The target is the acyl carrier protein (PedN-like protein) from Profftella: MTKNNIFNVIKKNILDTLPKISPHIISYEKKLVDLGANSVDRIEIIIMSMKDLNIKIPLLNFSKVSTIEDLINVFFAKLN

The starting antibody Fv, numbered sequentially along each chain: VH: QVQLQQSGAELVKPGASVKLSCKASGYTSRRRSVYWVKQRPGQGLEWIGEIDPYNGKTNFNEKFKSKATLTVDKSSSTAYMQLSSLTSEDSAVYYCTRLFIMAYWGQGTLVTVSA VL: DIQMTQSPASLSVSVGETVTITCRASENIGGYLAWYQQKQGKSPQLLVYAASNLKDGVPSRFSGSGSGTQYSLKINSLQSEDFGSYYCQHRDGGVVTFGGGTKLEIK

All structures and binding outcomes here are computational predictions, and none has been measured.

The first mutant is heavy T28V+S29N+R31E+F100V. Heavy T28 has no stable contact, heavy S29 grazes target D16, and heavy R31 rests against it. Heavy F100 lies on target I47 and makes a backbone hydrogen bond to target E44. For binding, the combination is predicted to be detrimental. Heavy V100 keeps those contacts, but heavy E31 puts a negative charge beside target D16. Repulsion is a plausible cause, though no change is tested alone.

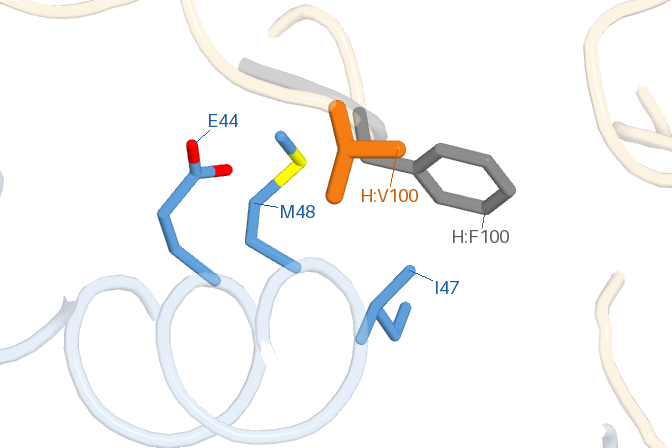
Heavy F100V, with the old side chain in gray, the new one in orange and target E44, I47 and M48 in blue. Throughout, dashed lines are the polar contacts of just the one model drawn; the discussion ignores those that don't recur across predictions.

Light D56H replaces an aspartate that hydrogen-bonds to target S39. Predicted binding deteriorates. The histidine finds no lasting partner and light K55 leaves target V40, suggesting that the aspartate helps hold this loop against the target.

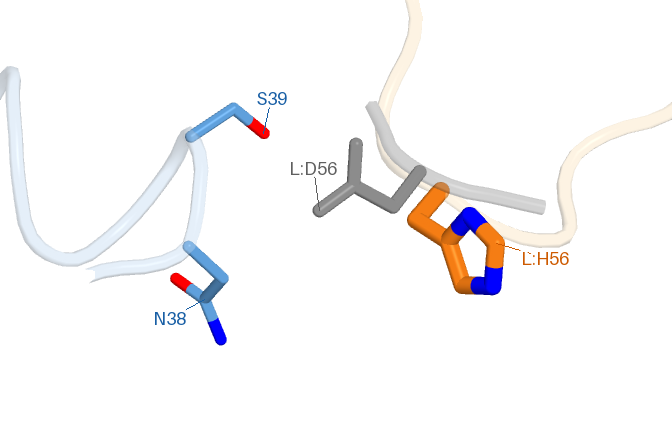
Light D56H beside target N38 and S39.

Light Y32V changes a tyrosine that lies against target K56 and L59 and hydrogen-bonds to the backbone of target I57. According to the model, it decreases binding. Of those partners, valine keeps only L59. It has no hydroxyl and is probably too short to span this patch.

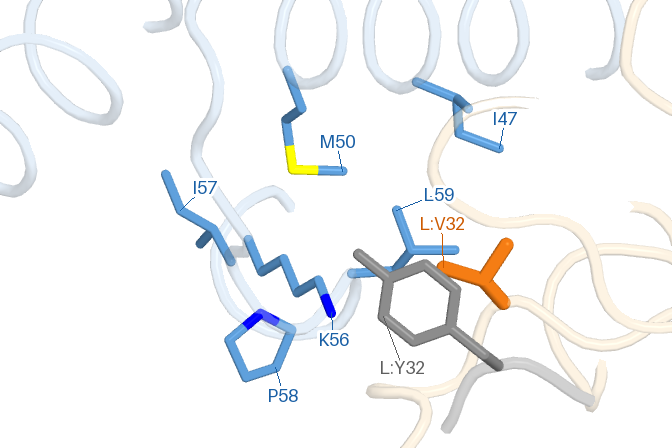
Light Y32V with target I47, M50 and K56 through L59.

Light N53S alters a residue with no consistent target contact. The interface is expected to become neither stronger nor weaker, so the change is left behind. Serine finds no partner either. Heavy R32 loses its salt bridge to target D16, apparently at little cost, though some new packing appears elsewhere.

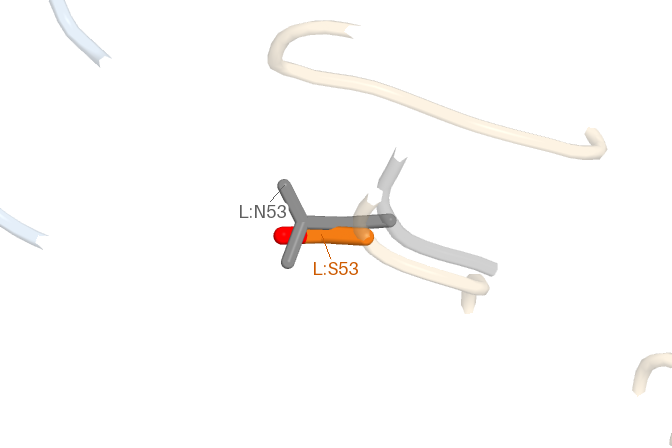
Light N53S, with no target residue near enough to show.

Heavy R30T removes an arginine that only brushes target D16. Relative to the best design so far, still the starting one, computed binding is about the same. Threonine makes no stable contact. The bridge from heavy R32 to target D16 disappears again, so its loss alone seems a poor explanation for weaker mutants.

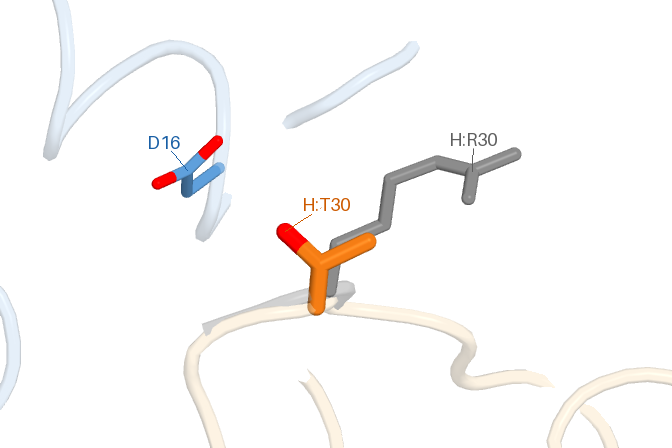
Heavy R30T near target D16.

Light Y32L puts leucine in place of the tyrosine that engages target K56, I57 and L59. The change is predicted to be strongly detrimental. Like valine, leucine retains only target L59, so a hydrophobic side chain alone seems insufficient. The contacts do not explain why the penalty is larger this time.

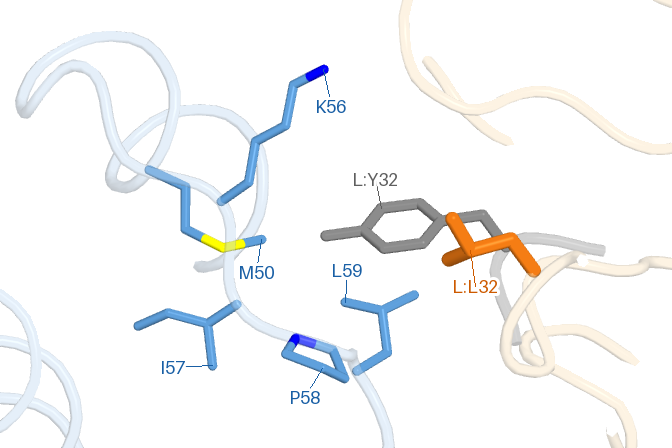
Light Y32L with target M50 and K56 through L59.

Heavy F100T swaps out the phenylalanine that touches target I47 and makes a backbone hydrogen bond to target E44. Modelled binding deteriorates. Threonine keeps both contacts, adds a hydrogen bond to E44 and reaches target M48, while light Y32 slips off target K56. Extra contacts need not mean a better interface: a large nonpolar ring may simply cover this greasy patch better.

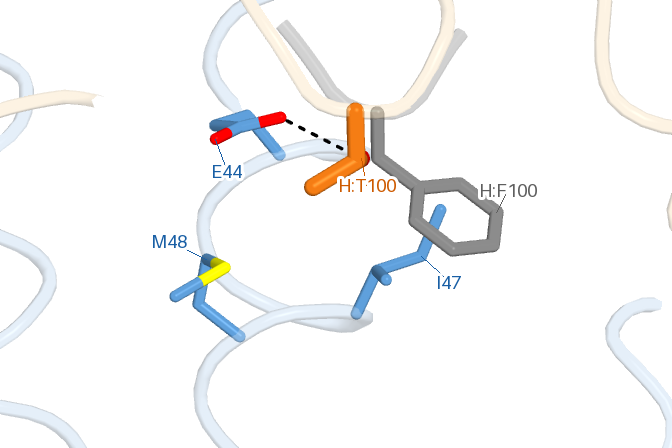
Heavy F100T against target E44, I47 and M48.

Heavy I101V trims a side chain that sits against target V40 and I43. In the model, this increases binding, and the mutant becomes the best design so far. Valine touches only target I43. The smaller residue may let the loop settle more comfortably, but the contacts show no clear reason.

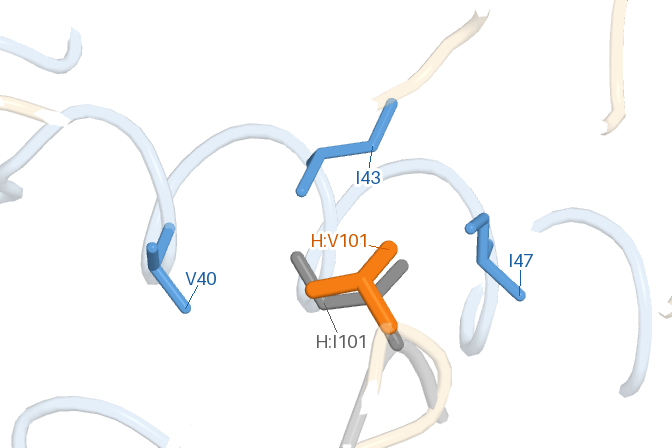
Heavy I101V among target V40, I43 and I47.

Light D92Y replaces an aspartate that leans on target K56 and forms a salt bridge with it. The predicted interface is about as strong as before, and the aspartate stays. Tyrosine preserves the packing without the charge pair, while contacts shift around the heavy chain. This salt bridge appears dispensable.

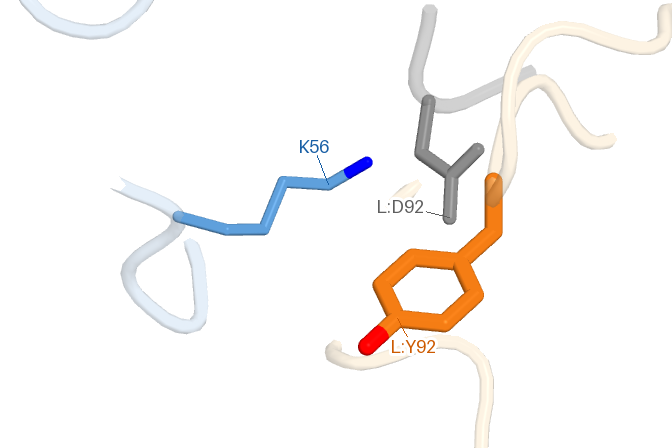
Light D92Y next to target K56.

Light G30D adds a side chain where glycine shares a backbone-to-backbone hydrogen bond with target L59. Compared with the best design so far, computed binding improves, so the change joins heavy I101V. Aspartate keeps the bond and also rests on target P58. The benefit may come from that added packing, since no salt bridge appears.

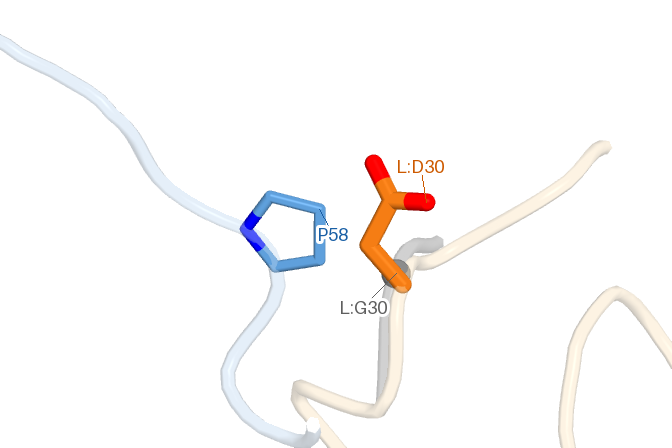
Light G30D beside target P58.

The next mutant combines heavy L99K+A103L with light D30T+Y32N. Heavy L99 and A103 touch target E44 and V40 respectively, while light D30 and Y32 hold the target stretch from K56 to L59. The set is predicted to be highly detrimental to binding. Heavy K99 gains a salt bridge to target E44, but the antibody shifts position. Heavy L103 loses contact, light N32 moves to target I47, and heavy F100 loses its backbone bond. Removing the tyrosine probably contributes, given the earlier mutants, though the blame cannot be divided.

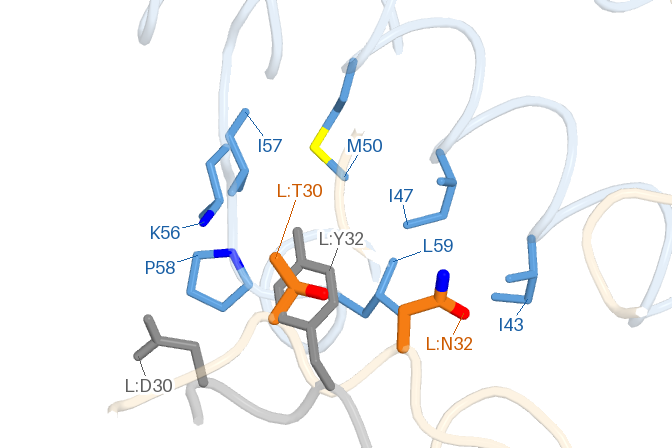
Light D30T+Y32N with target I43, I47, M50 and K56 through L59.

Light A50V enlarges an alanine that touches target L59. Predicted binding deteriorates sharply. Valine still reaches that leucine, but heavy V101 loses target I43, light D30 loses target P58 and heavy Y27 loses target P19. The extra bulk likely props apart surfaces that otherwise fit closely.

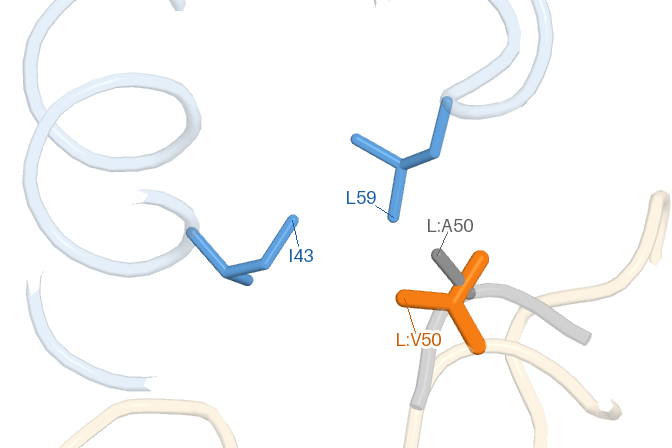
Light A50V near target I43 and L59.

In light N53K+K55R+G93N+G94F, the only original residue with a stable contact is light K55, on target V40. According to the model, the combination increases binding, and all four changes are carried forward. Light R55 stays on target V40, light K53 and N93 graze target S63 and K51 respectively, and light F94 has no regular partner. Heavy R32 gains a hydrogen bond to target N13, while light D92 releases target K56 and light D56 loses a hydrogen bond to target S39. No single change can take the credit.

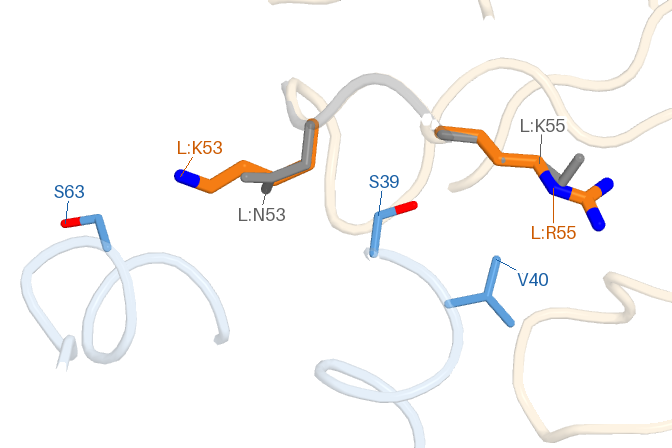
Light N53K+K55R with target S39, V40 and S63.

Light G31P replaces a glycine in glancing contact with target L59. The interface is expected to become much weaker. Proline presses against target P58 and L59, but its neighbours, light D30 and Y32, lose their hydrogen bonds to the target backbone. Its rigid ring probably denies the loop the shape those bonds need.

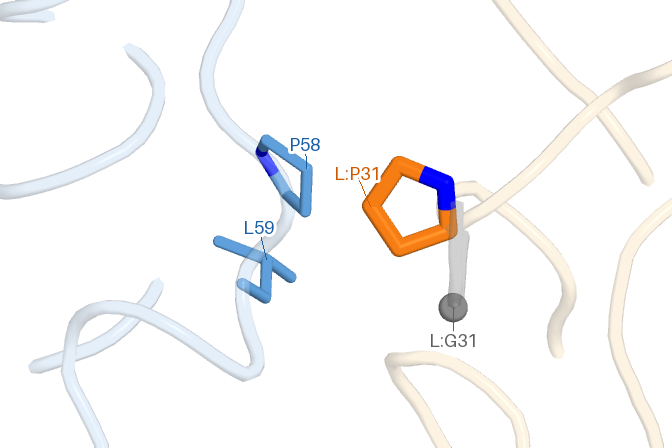
Light G31P beside target P58 and L59.

Light D30F exchanges the aspartate that rests on target P58 and bonds through its backbone to target L59. Against the best design so far, computed binding is essentially unchanged, and aspartate is kept. Phenylalanine makes the same contacts, supporting the idea that packing and backbone geometry matter more here than charge.

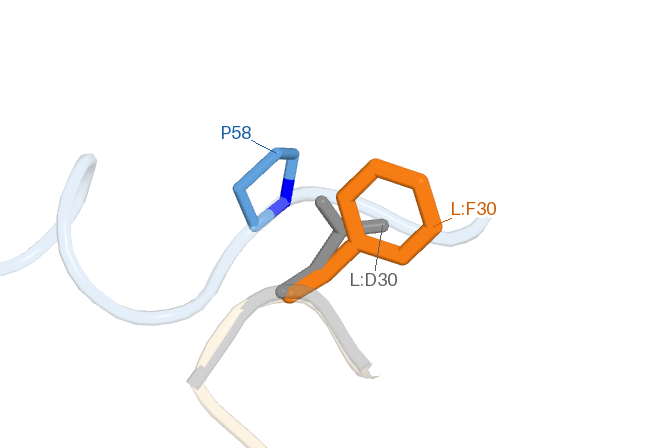
Light D30F next to target P58.

Another mutant joins heavy Y27L+S29P+F100L with light A50V. Heavy Y27 and S29 hydrogen-bond to the backbone of target D16, and the tyrosine also touches target T17 and P19. Heavy F100 engages target E44, I47 and M48, and light A50 meets target L59. The predicted effect on binding is severely detrimental. Heavy L27 and P29 lose contact, heavy L100 lacks the backbone bond to target E44, and heavy R32 loses its salt bridges, although heavy R31 finds new partners. Light A50V is costly even alone, and the disrupted heavy-chain bonds may add to the damage.

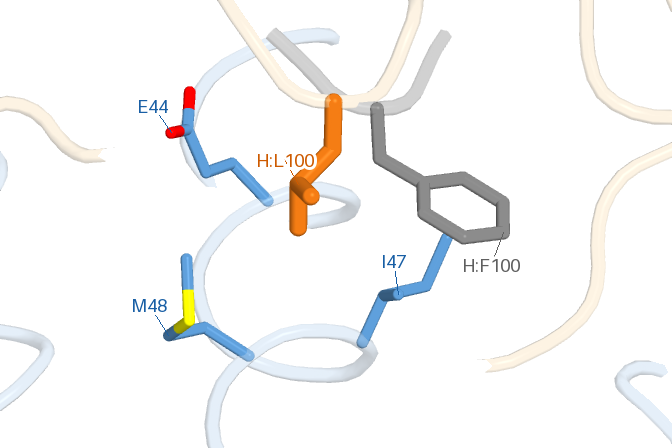
Heavy F100L against target E44, I47 and M48.

The best design overall carries heavy I101V and light G30D+N53K+K55R+G93N+G94F. It is predicted to bind far better than the start, with a confidently modelled interface.

Its sequence: VH: QVQLQQSGAELVKPGASVKLSCKASGYTSRRRSVYWVKQRPGQGLEWIGEIDPYNGKTNFNEKFKSKATLTVDKSSSTAYMQLSSLTSEDSAVYYCTRLFVMAYWGQGTLVTVSA VL: DIQMTQSPASLSVSVGETVTITCRASENIDGYLAWYQQKQGKSPQLLVYAASKLRDGVPSRFSGSGSGTQYSLKINSLQSEDFGSYYCQHRDNFVVTFGGGTKLEIK

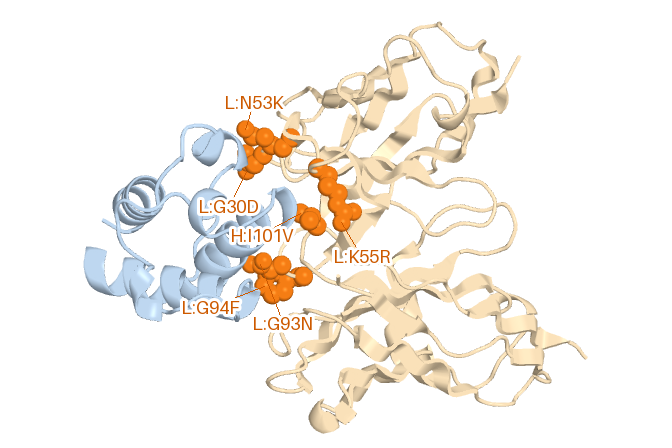
The final complex, with the target in pale blue, the antibody in pale orange and side chains that differ from the start as orange spheres.

For this target, the predictions favor a close hydrophobic fit over the helical surface formed by its V40, I43, I47 and M48. That means phenylalanine over threonine at heavy 100 and valine over isoleucine at heavy 101, with heavy L99, A103 and Y104 and light Y49 and R55 packing alongside. At the edge, target S39 prefers aspartate to histidine at light 56.

Along target K56 to L59, they favor hydrogen bonds to the backbone and little crowding. Keep tyrosine at light 32, flexible glycine at light 31 and small alanine at light 50. Give light 30 a side chain that reaches target P58, where aspartate and phenylalanine serve about equally.

Acidic target D16 and E44 are met by positive heavy R31 and R32, while heavy Y27 and S29 bond to the backbone of D16. An acid at heavy 31 looks risky, although some individual salt bridges seem expendable. The clearest things to avoid, by these predictions, are aliphatic replacements for light Y32, proline at light 31 and added bulk at light 50.